Side-chain replacements in a nanobody against Herpetosiphon MsrA

The target was peptide methionine sulfoxide reductase MsrA from Herpetosiphon.

Target sequence: MIERIIVGAGCFWGVEAAFGALAGIVQTQAGYAGGWTEQPSYEDVCAGSTGHAEVVELHVDLTIISLNELLGYFWAMLEPPADPDPQYRAMIICSNAAQLELALASKLAQPQLVDYSVEIKLDLPFYPAEEYHQQCYRKWRDRFERRAKVV

Starting nanobody, numbered sequentially rather than by an antibody scheme: QLQLVESGGGLVQAGGSLRLSCTASGSAEVMGWFRQGPGKEREFVASITVGSGRTYYVDSVKGRFTISRDNAKNTLYLQMNSLKSEDTAVYYCAALTLVDGLVTLHWGKGTRVTVSS

Modelled complex:
Amino acid sequence: MIERIIVGAGCFWGVEAAFGALAGIVQTQAGYAGGWTEQPSYEDVCAGSTGHAEVVELHVDLTIISLNELLGYFWAMLEPPADPDPQYRAMIICSNAAQLELALASKLAQPQLVDYSVEIKLDLPFYPAEEYHQQCYRKWRDRFERRAKVV
Amino acid sequence: QLQLVESGGGLVQAGGSLRLSCTASGSAEVMGWFRQGPGKEREFVASITVGSGRTYYVDSVKGRFTISRDNAKNTLYLQMNSLKSEDTAVYYCAALTLVDGLVTLHWGKGTRVTVSS
């Protein structure tokens, strides 16, 4: 049972790497969401004129990892109560009402984050980032491991 | 402006029971209970989703406390059984409302529970 959820927790390179390493995450895609423009480029988002945040779309195998467990990792990566920069703001974009209820309940259960603002939205448009942003940490790590190959 | 009014606190002997109530002036997406013991930070106790009725508890109260709602009265309950001295705290009703993606946390004024041994 595969469900889709979109999360933002700062730079999407690090977010994609962290979630992509979890058992039960079958696909990741870095992108932009939460703003008012369509099909923004990375440069547009960095310029601050789009309202979009960096986010990662996650495809989750719920037979391996629960959404509650997944959101536990999300809360743990927020440091220190999130960067106020709109491009890096904390965000959860849910695909259905059940995910929305769960995300709200999960946030309430986080005593360290009671006063920390997180956007929790339903069905916002997701715009994929350019290919060179996808799985960037994994691609970088693979090149490093080849270079570090022992003699 | 969501109003939350708690009641049902008091003095009880260890092993006893209390039932807390919280009446809300409007709708919320999630309601719950927090508590603050002497010299401690406020901690999560339990919550319930208004739509699906899913419940969540901190481990220290599982099996002893039961959260529930009366939808007709818009009232949240916490049944507290097998009370221990460490349950002594001010208990706060909390509610999350969601308006156009904006999450707002609302607090009641609290009700004191004292567990004597």

All structures and changes in binding described here were computed, not measured.

1. V103T gave higher predicted affinity than the starting nanobody and became the current lead. The valine had rested against target L104 and I120. Threonine kept the I120 contact and traded L104 for a hydrogen bond to the backbone of target V118, while binder L102 picked up target E119. The two side chains are similar in size, so the gain probably came from offering a hydroxyl to an exposed stretch of backbone.

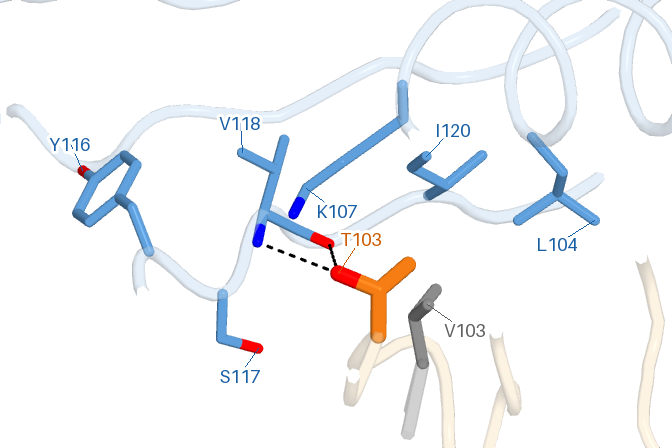
V103T near target L104, V118 and I120, with the old side chain in gray, the new one in orange and target residues in blue. These views use one predicted model apiece and draw its polar contacts as dashes; the text follows the consensus of the predictions, so the two can differ.

2. Y56R lowered predicted affinity relative to the current lead and was dropped. The tyrosine had lain against target A105, whereas arginine touched target S106 and hydrogen-bonded to target N68. A flexible, charged side chain was apparently a poor exchange for a ring covering a small nonpolar patch of helix.

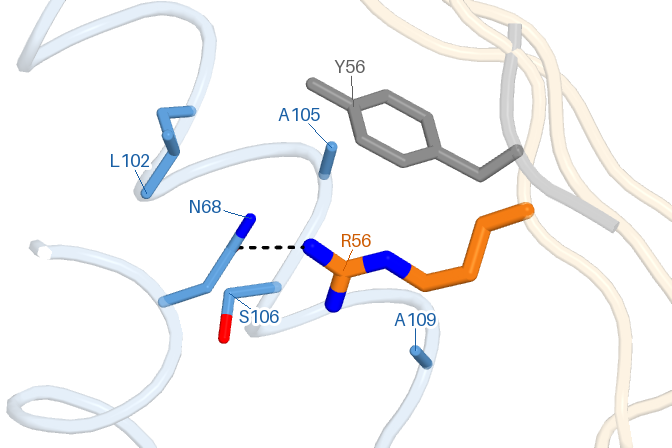
Y56R with target N68, A105 and S106.

3. With L98E, predicted affinity was far lower. The leucine had sat among target L100, L104 and I120, and the variant could not be placed reliably on the target. A likely reason was the cost of stripping water from a carboxylate to put it in such a hydrophobic spot.

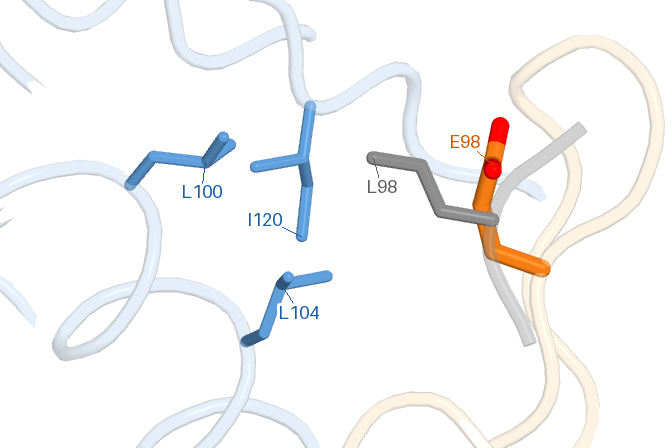
L98E beside target L100, L104 and I120.

4. T49I/T103V also came out far lower in predicted affinity, and neither replacement was kept. Binder T49 had touched target E101, and binder T103 had bonded to the backbone of target V118; the variant had no dependable binding geometry. Reverting to valine removed a useful hydroxyl, but the starting design had tolerated that valine, which cast suspicion on the larger, nonpolar isoleucine beside the glutamate.

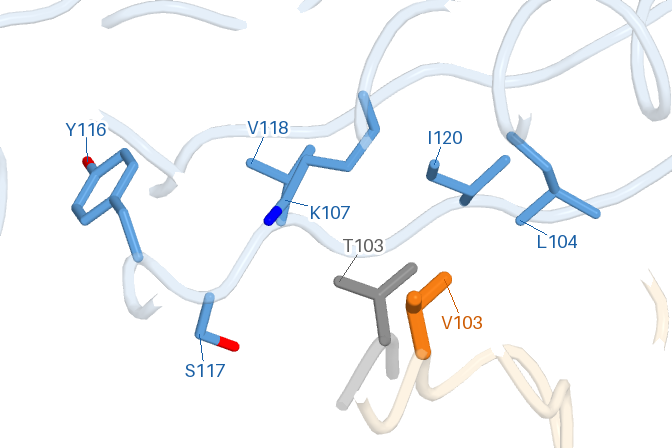
The T103V replacement with target L104, V118 and I120.

5. L98T made predicted affinity much lower. No convincing complex emerged once the leucine touching target L100, L104 and I120 was gone. Threonine is uncharged, so this patch seemed to need nonpolar bulk and reach as well as the absence of charge.

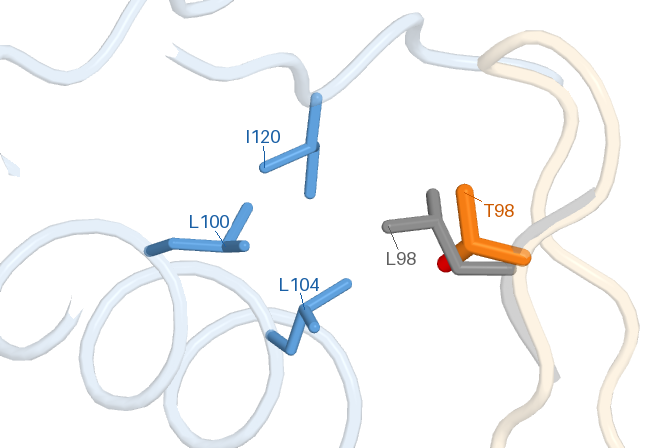
L98T beside target L100, L104 and I120.

6. Predicted affinity was far lower for T103W, so V103T alone remained the current lead. The threonine had fitted against target I120 while bonding to the backbone of target V118, but the tryptophan variant's placement was uncertain. Its large ring probably could not reproduce that close polar fit.

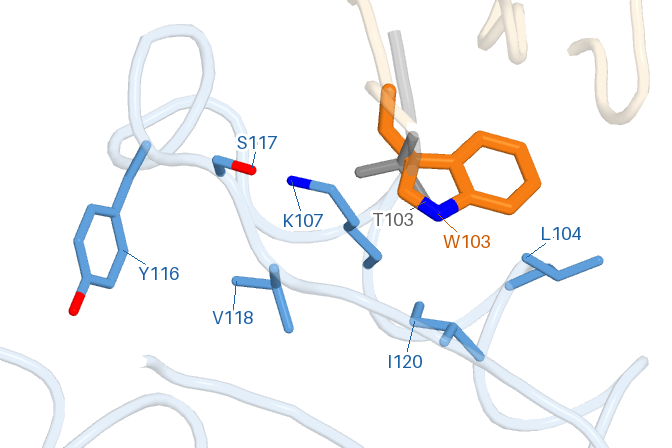
T103W among target K107, S117, V118 and I120.

7. A94V/L102K produced higher predicted affinity, and both replacements joined V103T in the current lead. Binder A94 had only grazed target L108, whereas valine packed against it. Binder L102 had touched target E119, but lysine found no lasting partner, and elsewhere binder F34 gained target P111. Better filling around L108 was a plausible explanation, although neither replacement was tested alone.

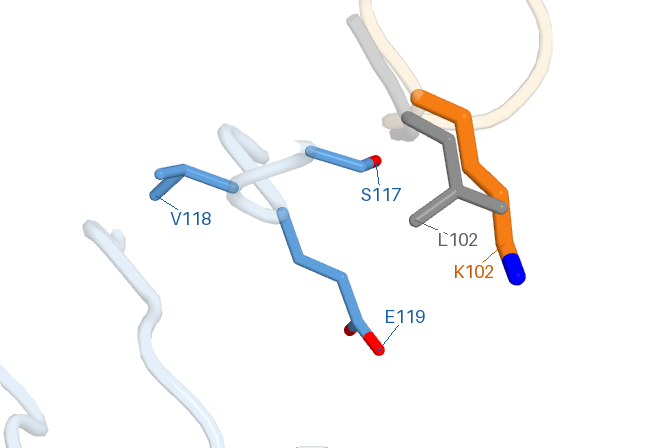
The L102K replacement near target S117, V118 and E119.

8. T49Y left predicted affinity far lower than that of the current lead. The threonine had sat against target E101, and with tyrosine no trustworthy complex was obtained. Together with the earlier isoleucine variant, this suggested little room for a larger side chain there.

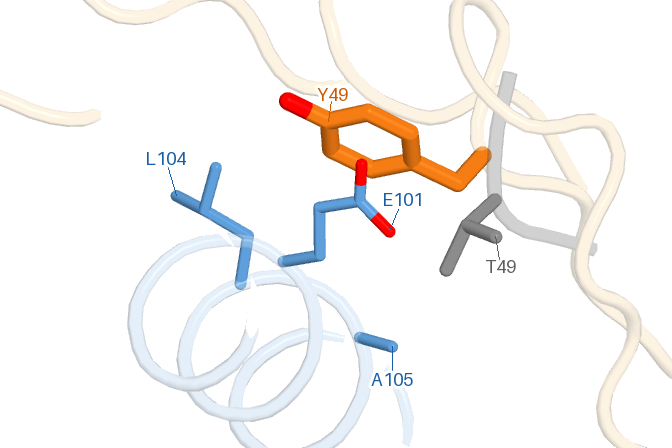
T49Y with target E101, L104 and A105.

9. For G32K, predicted affinity was much lower. The glycine had been just within reach of target L108, and the lysine variant had no well-defined position on the target. Light contact need not mean spare room: having no side chain here may have let the target helix approach closely.

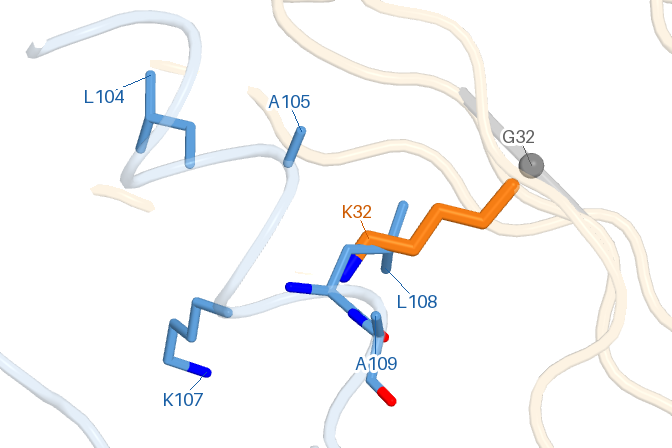
G32K laid onto the earlier design's pose, near target L104, A105 and L108.

10. V94W sent predicted affinity far lower. Valine had nestled against target L108, while the tryptophan variant could not be positioned with confidence. Alanine and valine had both been accommodated, so tryptophan probably overfilled the space.

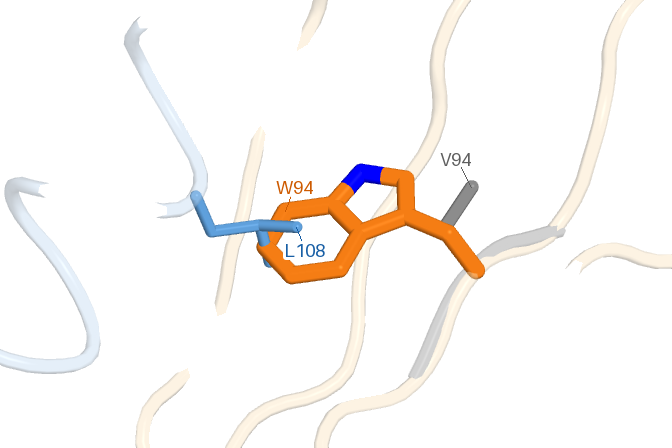
V94W superimposed on the earlier design's pose, beside target L108.

11. The pair G32R/L96M gave much lower predicted affinity and was discarded. Binder G32 had skimmed target L108 and binder L96 had touched target L104, but the variant yielded no reliable contacts to compare. Arginine may have crowded the helix as lysine seemed to, though the methionine's effect could not be separated out.

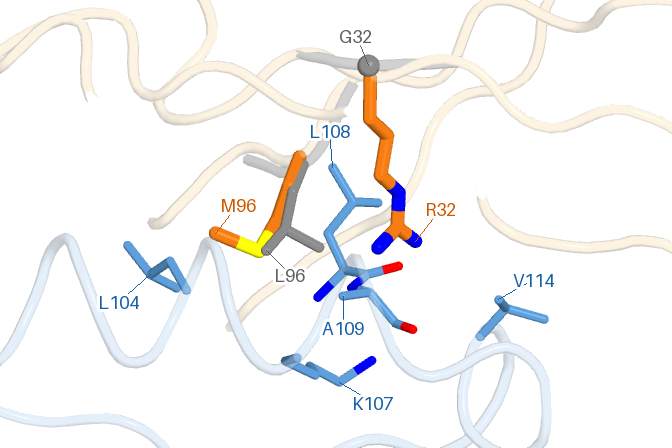
G32R/L96M laid onto the earlier design's pose, with target L104, K107 and L108.

12. Y56F/L98I had lower predicted affinity and was not kept. Phenylalanine preserved the tyrosine's contacts with target L102 and A105, and isoleucine held target L100 and L104 while adding I120. Binder F44 gained target L108 and binder T103 gained target L104, but binder W107 lost target V114, and binder E29 came close to the like charge of target E101. Contacts at the replaced positions did not explain the decline; the repulsion or the lost packing elsewhere might have contributed.

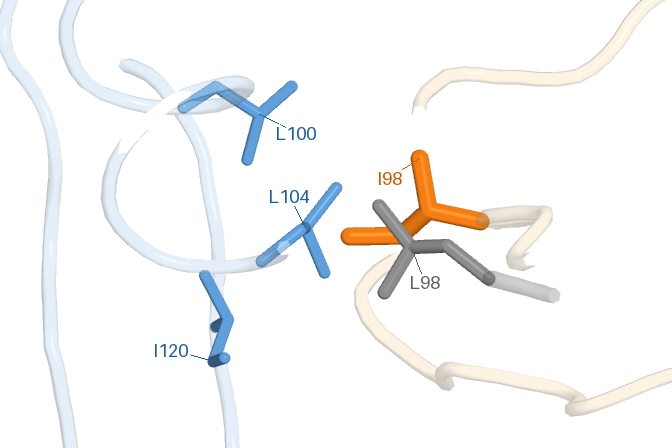
The L98I replacement with target L100, L104 and I120.

13. With L105N, predicted affinity was far higher, and the replacement was added to the current lead. The leucine had touched target L108 and V114, whereas asparagine kept V114 and hydrogen-bonded to target K107. Binder T49 also gained a hydrogen bond to target E101, binder F34 reached target A109 and binder L96 reached target K107, although binder L98 lost target L100. A small amide likely suited the neighboring lysine better than leucine had, and may have let the whole interface settle.

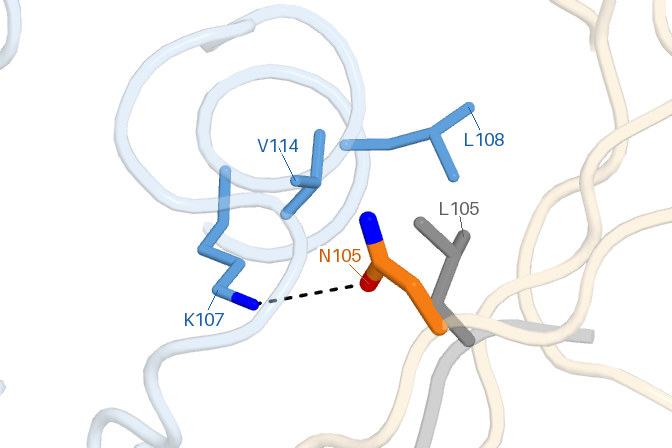
L105N with target K107, L108 and V114.

14. V30K resulted in far lower predicted affinity than the current lead. The valine had fitted among target L104, A105 and L108, and no credible bound arrangement was found with lysine. A long, charged side chain was presumably hard to bury against this nonpolar face of the helix.

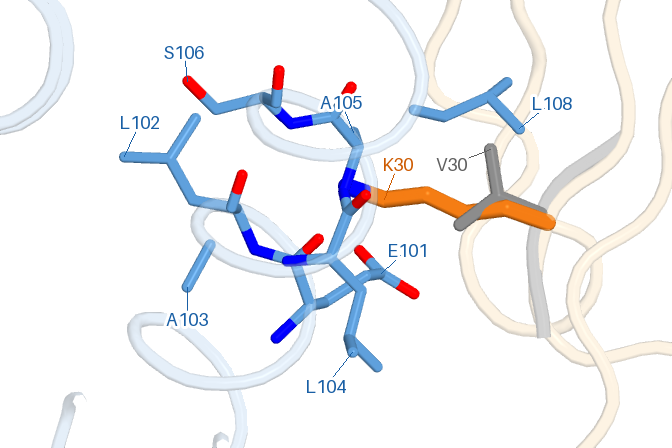
V30K superimposed on the earlier design's pose, near target L104, A105 and L108.

15. Predicted affinity was lower with V30L/N105R, so neither was carried forward. Leucine kept target L104 and A105 but lost L108. Arginine gave up target K107 and V114 for packing on L108, hydrogen bonds to the backbone of L108, Q110 and Q112, and a salt bridge with D115. Binder F44 gained target L108, but binder F34 lost target P111, and hydrogen bonds to target E101 from binder T49 and the binder S52 backbone disappeared. The new bonds apparently did not repay these losses, which could not be assigned to either replacement alone.

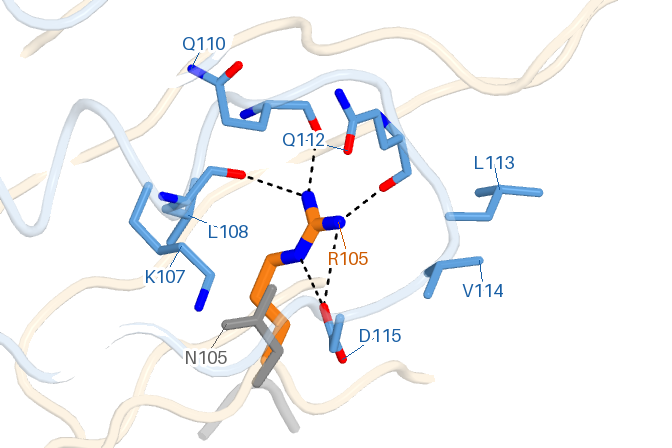
The N105R replacement with target K107, L108, Q110, Q112 and D115.

16. G101K lowered predicted affinity and was set aside. Lysine retained the glycine's backbone-to-backbone hydrogen bond with target I120 and added contact with target E119 and K121, so no lost contact accounted for the result. Possibly the loop benefited from glycine's flexibility, or the new charge sat poorly beside K121.

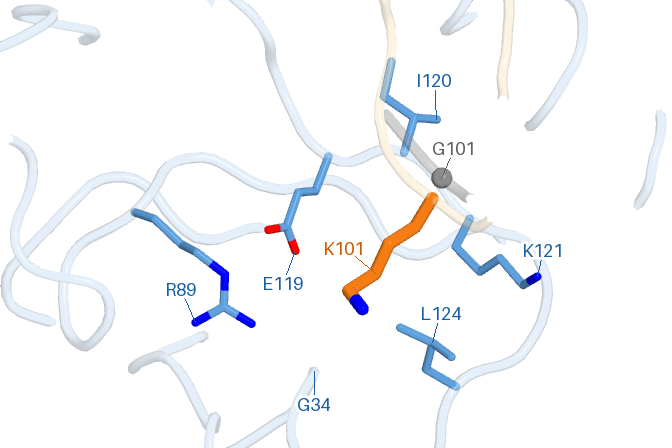
G101K near target E119, I120 and K121.

17. T103W, tried again on the current lead, gave far lower predicted affinity. This time a complex could be modelled: tryptophan touched target L104 and I120, kept the backbone pairing with V118 and bonded to the I120 backbone. Gone were the threonine's contact with target K107, its backbone bond to S117 and its side-chain bond to V118. Binder E29 also lost target L104, binder V30 lost target A105, and binder T49 lost its bond to target E101, suggesting that the ring had nudged the nanobody away from the helix.

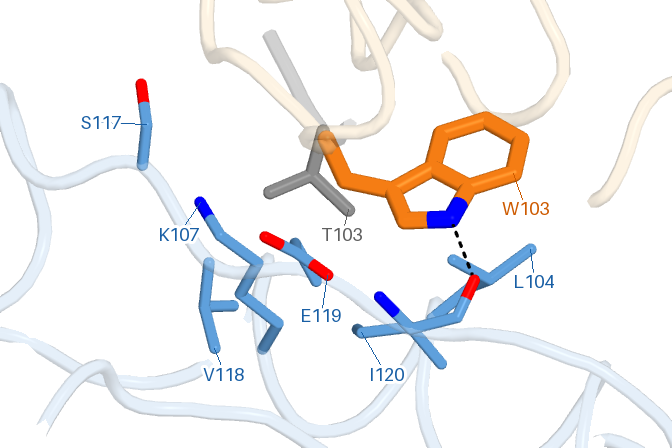
T103W with target L104, K107, S117, V118 and I120.

The best design overall was A94V/L102K/V103T/L105N, with far higher predicted affinity than the starting nanobody and a confidently modelled interface.

Final sequence: QLQLVESGGGLVQAGGSLRLSCTASGSAEVMGWFRQGPGKEREFVASITVGSGRTYYVDSVKGRFTISRDNAKNTLYLQMNSLKSEDTAVYYCVALTLVDGKTTNHWGKGTRVTVSS

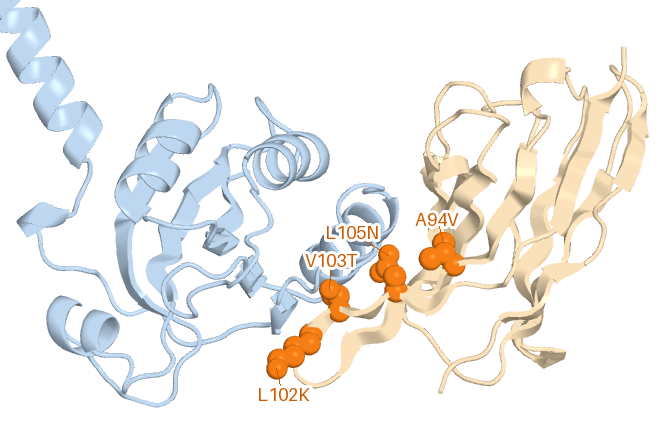
The whole final complex, with the target in pale blue, the binder in pale orange and the side chains that differ from the start as orange spheres.

The predictions favored a binder that covered the target helix around L104, A105 and L108 with closely fitting nonpolar side chains. Binder V30, V94, L96 and L98 supplied these, with leucine preferred at 98. Aromatic residues surrounded them: binder F34 and F44 near target A109, binder Y56 on target L102 and A105, and binder W107 on target V114.

Around that core, the predictions favored small, neutral hydrogen-bonding residues: binder T49 and S52 for target E101, binder N105 for target K107, and binder T103 for the target backbone at V118, with binder G101 pairing with the backbone of target I120. They disfavored charge at binder positions 30, 32, 56, 98 and 101, a short polar residue at 98, and large rings at 49, 94 and 103. Extra contacts were no guarantee of higher predicted affinity, particularly when existing ones were disturbed.